The starting design was a 71-residue minibinder with two helices, set against a DUF1440 domain-containing protein from Rhodothermales.

The target sequence: MSSSNPSAHLQPSIWKGALAGLIGGLVGTVVKSQAEPILQNLGERWFPPTHAQKERPGADVQGHPDRMPPSYMAQGATDLVGVTLSRDEKLEAQNAIHWTFGTSAGVAYGVLAEVTDAEVGFGIPAAAALFAATHGTTLPAAGLQASPRDMPTAWWVWEFGSHLVYGLTVDLVRRGVRTALG

The starting binder: DDDDDDDDRATKILIILLLSLAIPGVVFTTVLRILNGGSFEDIAEAVSDFVKRSIEVMVEVVRARRRRRRR

The predicted pose of the binder on its target:
């Protein structure tokens, strides 16, 4: 008992935070992938977009998946070396980008939760910040997505909403794994 | 002909792998600047620099592979 210090299990640990965040990010990516089409269907039922709105880059994940930012990112990278991706190749690359981003964002959140108050709000504020940093700023600035100002209300329901689902999932899973790690 | 098709497929795989590795790099760069108290502008600059360097690496890796394969 004297060598067992309970506060040692509560001390920050980059490796335990990273591992818990990795598992959280994996599960969060799965859950987000399942929630996103449901949220799109719901959002478009309540806030129907116009045809022109759905043609915008990033505005229709189910109808124009090859116009989502990861698909444009992959084609842009291969254009630099003179190679063209087929539609199916773009979607496979998009899936790879989606998984690597979802897992690495989870790792980052797990690390930040160890050494900051980032975990306050069960991942929701962190997810909102992530959305703002990607879909809100960098993706439109890089030409990979239309401006959020031009997006239909439904897009906010499914793109923003799915990020909140992701963030909540990551934090809840991270908390469970981190507790198990001690 | 077959060599050209193999080169295109290998190039696609290499680019996707390098892009997939660059994603964690962007995330890591962002985290480090947040932990150091960086402003939004500091983070954006660091990420932009990392992206530019990643593109240069992607192009050079592809060029180097094409030189080696043609030997």

The binder's first helix lay along a mostly nonpolar stretch of the target. At one end, binder K12 formed a salt bridge with target E89; in the middle, binder L19 and I23 met target I97; at the other end, binder V31 and L35 rested on target L112. The second helix added contacts around target L80, V81 and T137. All structures and outcomes described here were computed, and none was tested by experiment. Each candidate was made from, and compared with, the best design so far, called the parent sequence.

The first candidate carried L19F+I23R. Binder L19 had touched target M73, A74 and I97, and I23 had touched target I97 and F101. Predicted binding deteriorated sharply, and no reliable complex emerged. A charge in a nonpolar patch and a bulky ring beside it were both plausible causes.

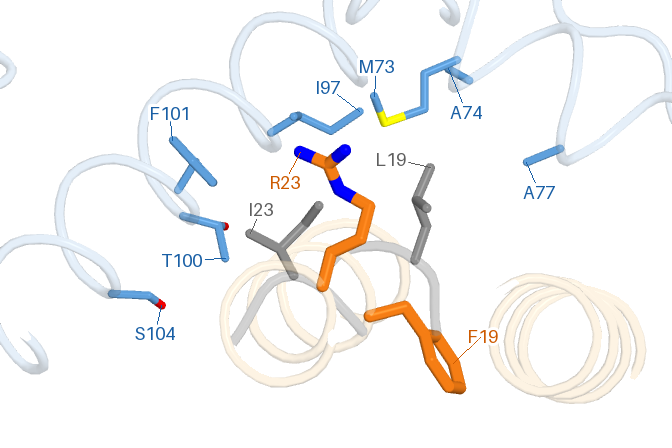
L19F+I23R near target M73, I97 and F101, with old side chains in gray, new ones in orange and target residues in blue. Only one of the repeated predictions is pictured each time, with dashes for its possible hydrogen bonds; the text goes by what most predictions agree on, which may be fewer bonds.

I15V shortened a binder side chain that lay against target A77, T78 and V81. The model indicated that binding would probably be improved. The valine kept A77 and T78, while binder K12 gained a hydrogen bond to the backbone of target T84, I16 reached target A74, and F28 reached target V107. Removing one carbon may have let the helix settle closer. This candidate became the parent sequence.

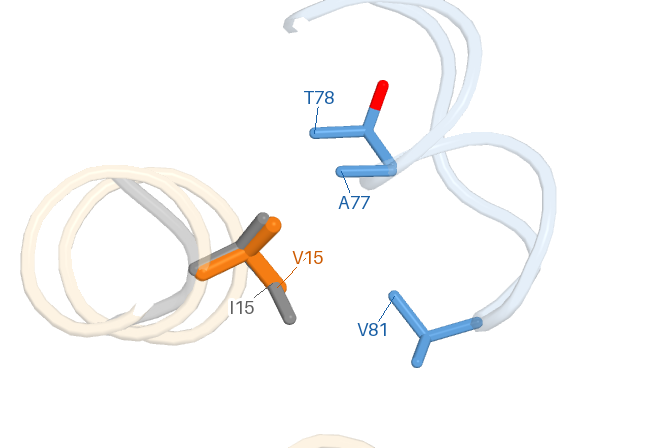
I15V beside target A77, T78 and V81.

In S20Q+F28M+L35A+I55P, binder S20 had grazed target A96 and T100, F28 and L35 had rested on target V107 and L112 respectively, and I55 had brushed target L80. According to the prediction, the binder became far worse at holding the target and could not be placed with confidence. Proline may have disrupted the second helix, and alanine offered less nonpolar surface, but neither effect was isolated.

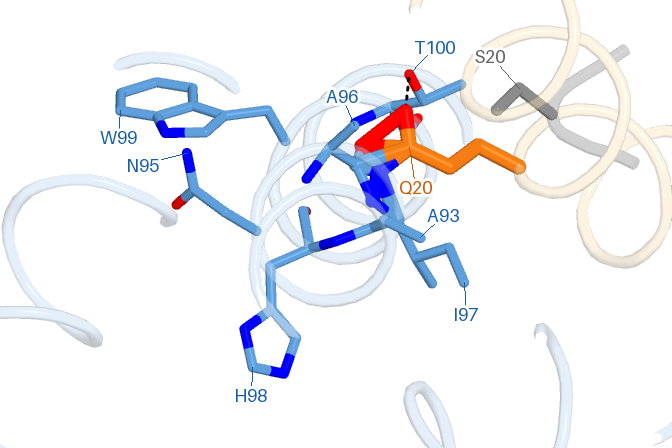
S20Q near target A96, I97 and T100.

K12R+I34M replaced the binder lysine that paired with target E89, lay on V83 and L85 and hydrogen-bonded to T84, along with an isoleucine that skimmed target L112. Modelled binding fell steeply, leaving no trustworthy arrangement. Arginine preserved the charge, so its broader head may have fitted poorly, although the methionine could also have been responsible.

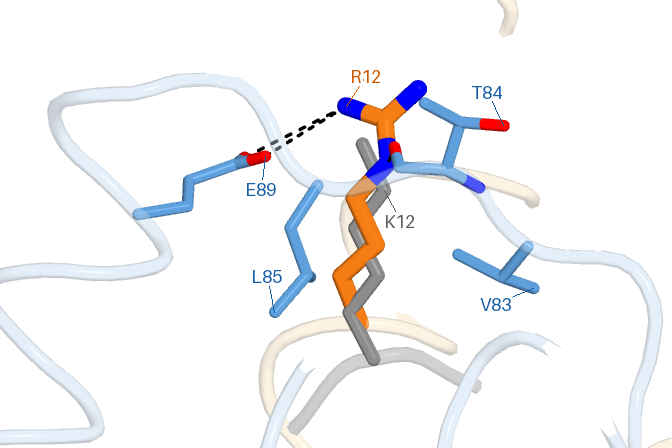
K12R with target V83, T84, L85 and E89.

K12T changed that same lysine alone. With this mutation, binding was expected to be severely compromised, and the binder had no well-defined position. Threonine was presumably too short to lie across target V83 and L85, and it had no charge to offer E89. Lysine seemed to suit this site by combining a slender hydrocarbon stem with a positive tip.

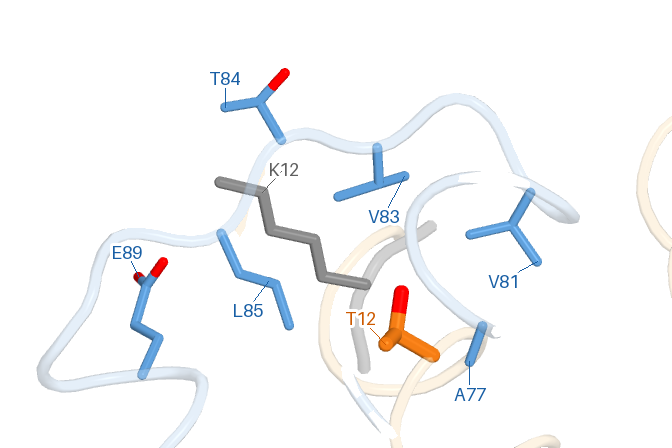
K12T near target V83, L85 and E89.

The next candidate was K12E+I16L+S20D+F28M. Besides the lysine, it altered binder I16, which touched target A74 and A93; S20, lightly against target A96 and T100; and F28, on target V107. The prediction made it much worse at holding the target, with no dependable contacts to inspect. Glutamate probably repelled target E89, and aspartate would have been costly to bury, though the four mutations could not be judged separately.

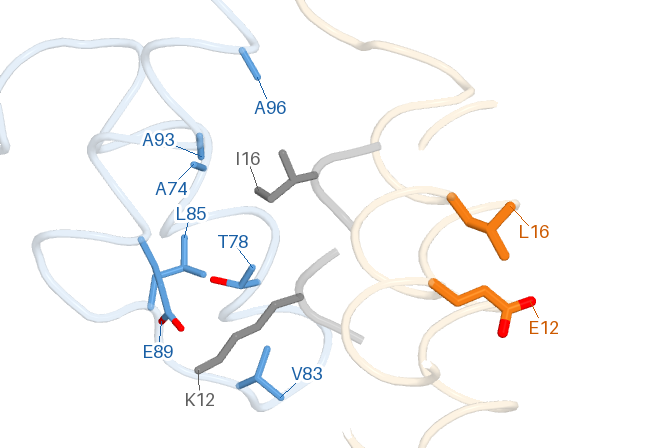
K12E and I16L laid onto the parent's pose, near target A74, L85, E89 and A93.

D4E+S20L changed a binder aspartate with no lasting target contact and the serine that only grazed target A96 and T100. Predicted binding improved. L20 now packed against target A96 and I97, and binder I34 settled onto target L112, although binder L19 lost target A74, P24 lost target S104, and V27 lost target F101. Leucine filling a largely nonpolar gap was the likelier explanation, since E4 also made no steady contact, but neither mutation was tested alone. Both were carried into the parent sequence.

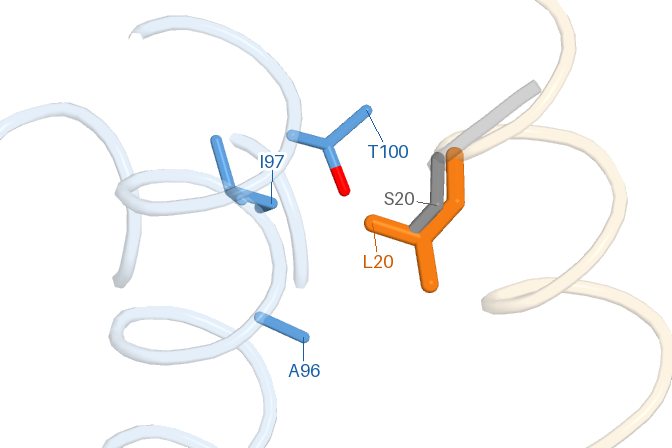
S20L beside target A96, I97 and T100.

L19D put an acidic residue where the binder's leucine had touched target M73 and I97. The calculation suggested that binding would be greatly compromised, and it found no convincing bound structure. A carboxylate there would likely have had to shed water without gaining a polar partner, while also giving up the leucine's packing.

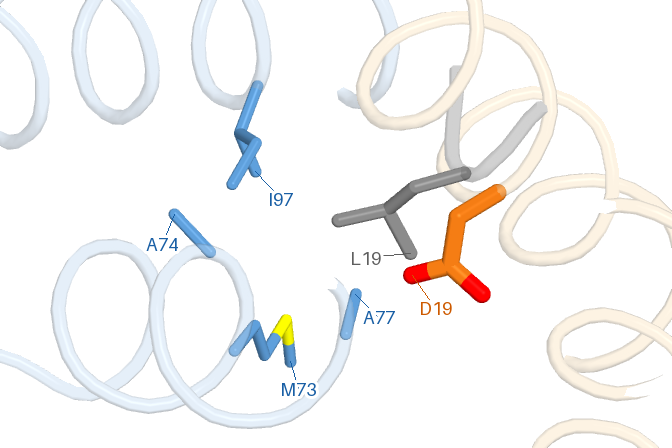
L19D near target M73, A74, A77 and I97.

I23Q+I34K replaced two binder isoleucines, the first lying on target I97, T100 and F101 and the second on target L112. According to the prediction, the pair left the binder far less able to hold the target, and its placement became uncertain. Each mutation brought a polar group to a hydrophobic contact, so either could have accounted for the loss.

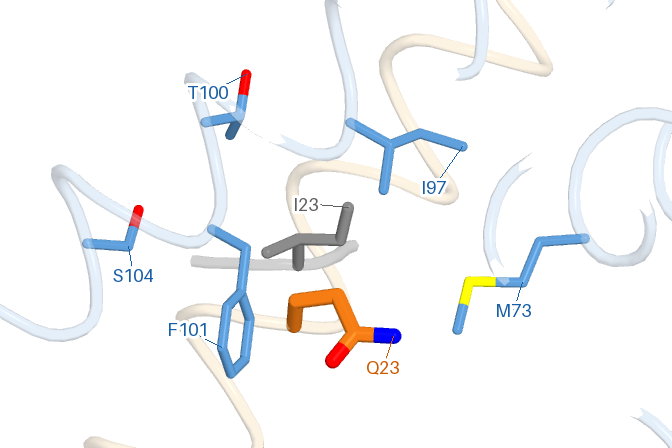
I23Q with target I97, T100 and F101.

In D8E+I16M+I23L+V31F, binder D8 had brushed target V83, I16 had met target A74 and A93, I23 had covered target I97, T100 and F101, and V31 had touched target A108 and L112. Computed binding deteriorated greatly, with no credible complex. Every mutation preserved charge or nonpolar character, which pointed to shape as the difficulty without showing at which position.

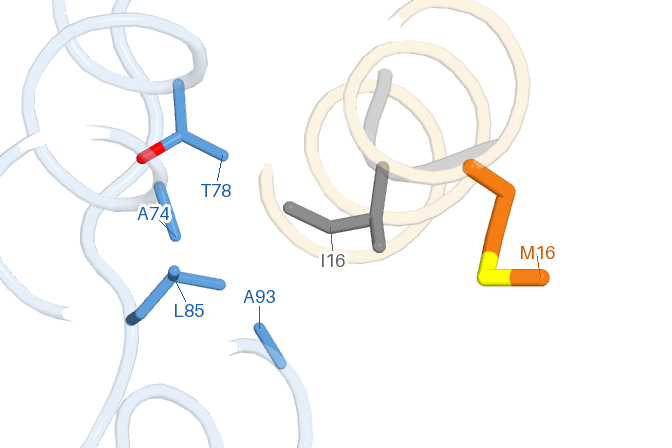
I16M laid onto the parent's pose, near target A74, T78, L85 and A93.

K12E+I16V reversed the binder charge facing target E89 and trimmed the side chain on target A74 and A93. Binding, as modelled, would probably be much poorer, and no secure fit was found. Exchanging a salt bridge for repulsion was a likely cause, in keeping with the other replacements of K12, though the smaller valine may have contributed.

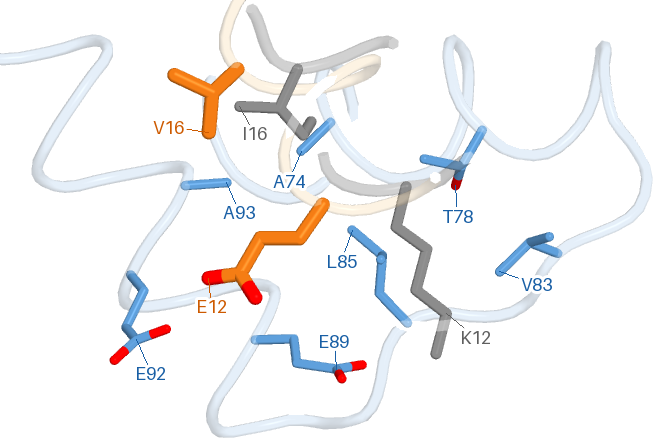
K12E+I16V near target A74, L85, E89 and A93.

T11V+V15M altered binder T11, which lay on target V83, and V15, which in this parent sequence touched target A77, T78 and V81. The binder was predicted to be far worse at holding the target and lacked a reliable orientation. Methionine may have been too long for a site where valine had outperformed isoleucine, but loss of the threonine hydroxyl could also have mattered.

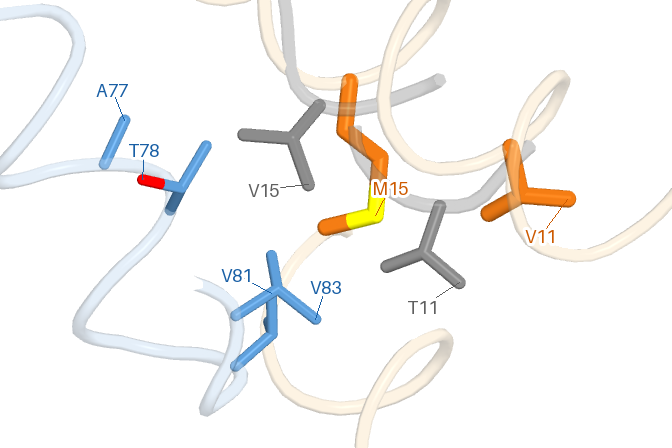
T11V+V15M laid onto the parent's pose, with target A77, T78, V81 and V83.

L19F was then made alone, at the binder leucine resting on target M73 and I97. Predicted binding dropped sharply, and the complex could no longer be modelled with confidence. Since both aspartate and phenylalanine had fared badly as single mutations, the position appeared to need leucine's size and shape as well as its nonpolar character.

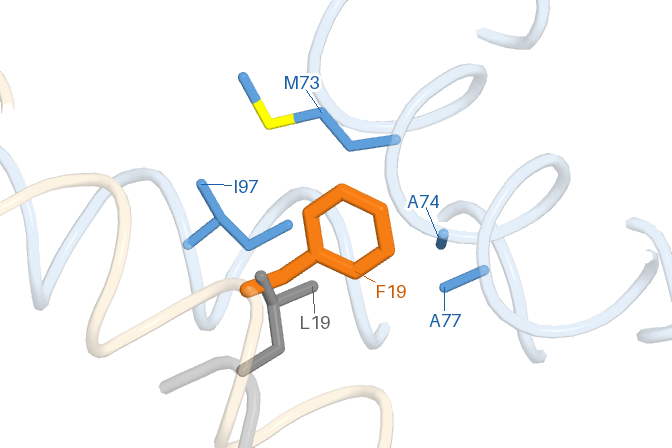
L19F beside target M73, A74, A77 and I97.

T11V+V15I+V31I+I34A changed both ends of the interface. Binder T11 had touched target V83; V15, target A77, T78 and V81; V31, target A108 and L112; and I34, target L112. Binding was expected to be heavily compromised, with no clear docking position. Restoring isoleucine at position 15 may have undone the earlier gain, but the starting design had accommodated it, so other mutations probably shared in the loss.

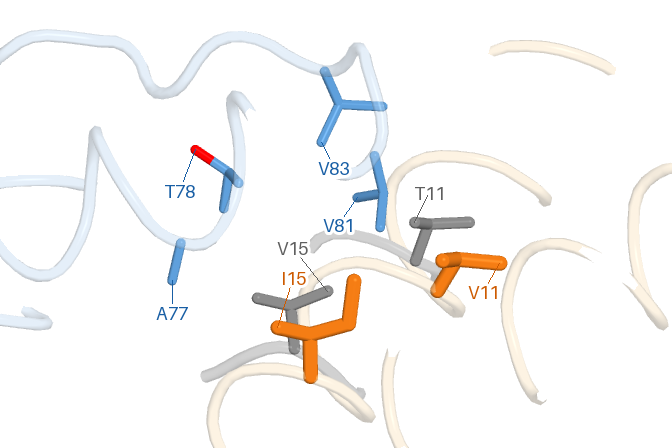
T11V and V15I laid onto the parent's pose, near target A77, T78, V81 and V83.

In P24A+V27F+R33N+A64E, binder P24 had touched target T100 and V27 had touched target S104, while R33 and A64 had no persistent contact. According to the prediction, this candidate was better at holding the target. F27 spread across target F101, S104, A105, A108 and L130, and binder L20 gained target T100. A24 only skimmed target T100 and S104, and N33 and E64 made no steady contact. The ring plausibly filled space that valine could not reach, and removing proline may have steadied the helix, but the credit could not be divided. All four mutations were kept.

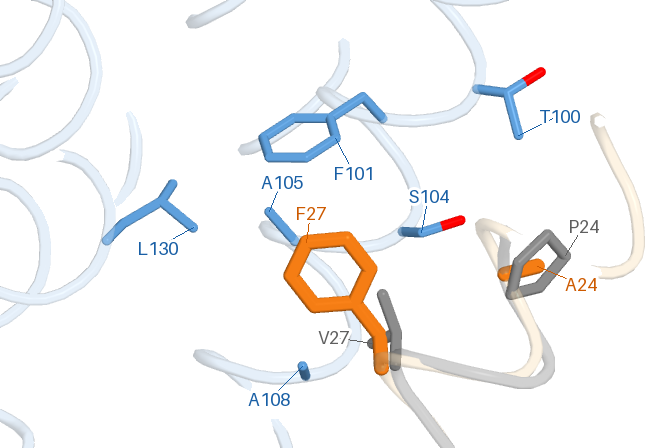
P24A and V27F with target T100, F101, S104, A105, A108 and L130.

That candidate was the best overall. It differed from the start by D4E+I15V+S20L+P24A+V27F+R33N+A64E, was predicted to bind far better, and had a confidently modelled interface.

The final binder: DDDEDDDDRATKILVILLLLLAIAGVFFTTVLNILNGGSFEDIAEAVSDFVKRSIEVMVEVVRERRRRRRR

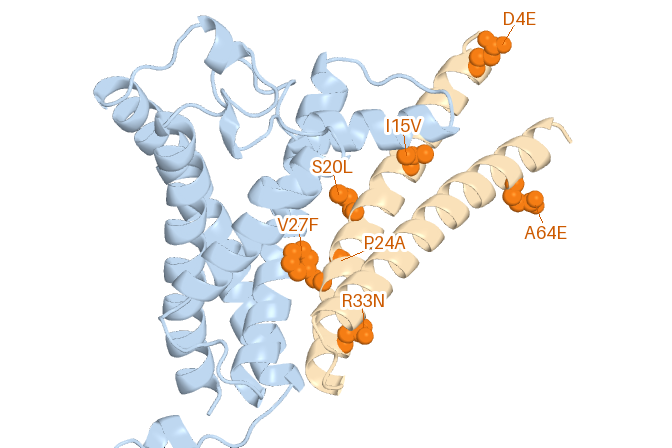
The whole final complex, with the target in pale blue, the binder in pale orange and side chains that differ from the start as orange spheres.

For this target, the predictions favored a helix with a closely fitted nonpolar face and a lysine at binder position 12, lying across target V83 and L85 to reach E89. Along that face they favored a small valine at 15 against target A77 and T78, leucine at 19 against target M73 and I97, and retained isoleucines at 16 and 23. Leucine at 20, alanine at 24 and phenylalanine at 27 belonged to favored combinations, with the leucine and the ring covering more of the target between A96 and A108. Binder V31, I34 and L35 completed the face around target L112, while I55, M58, V62 and R66 of the second helix supported it near target A77, L80 and V81.

The clearest things to avoid, each shown by a single mutation, were threonine in place of binder K12 and either aspartate or phenylalanine in place of L19. Combined mutations also argued, less directly, against other replacements of K12, polar groups at 23 and 34, glutamine or aspartate at 20, added bulk at 15 or 31, and proline in the second helix. Larger nonpolar side chains appeared in favored designs only where a small residue had made little contact.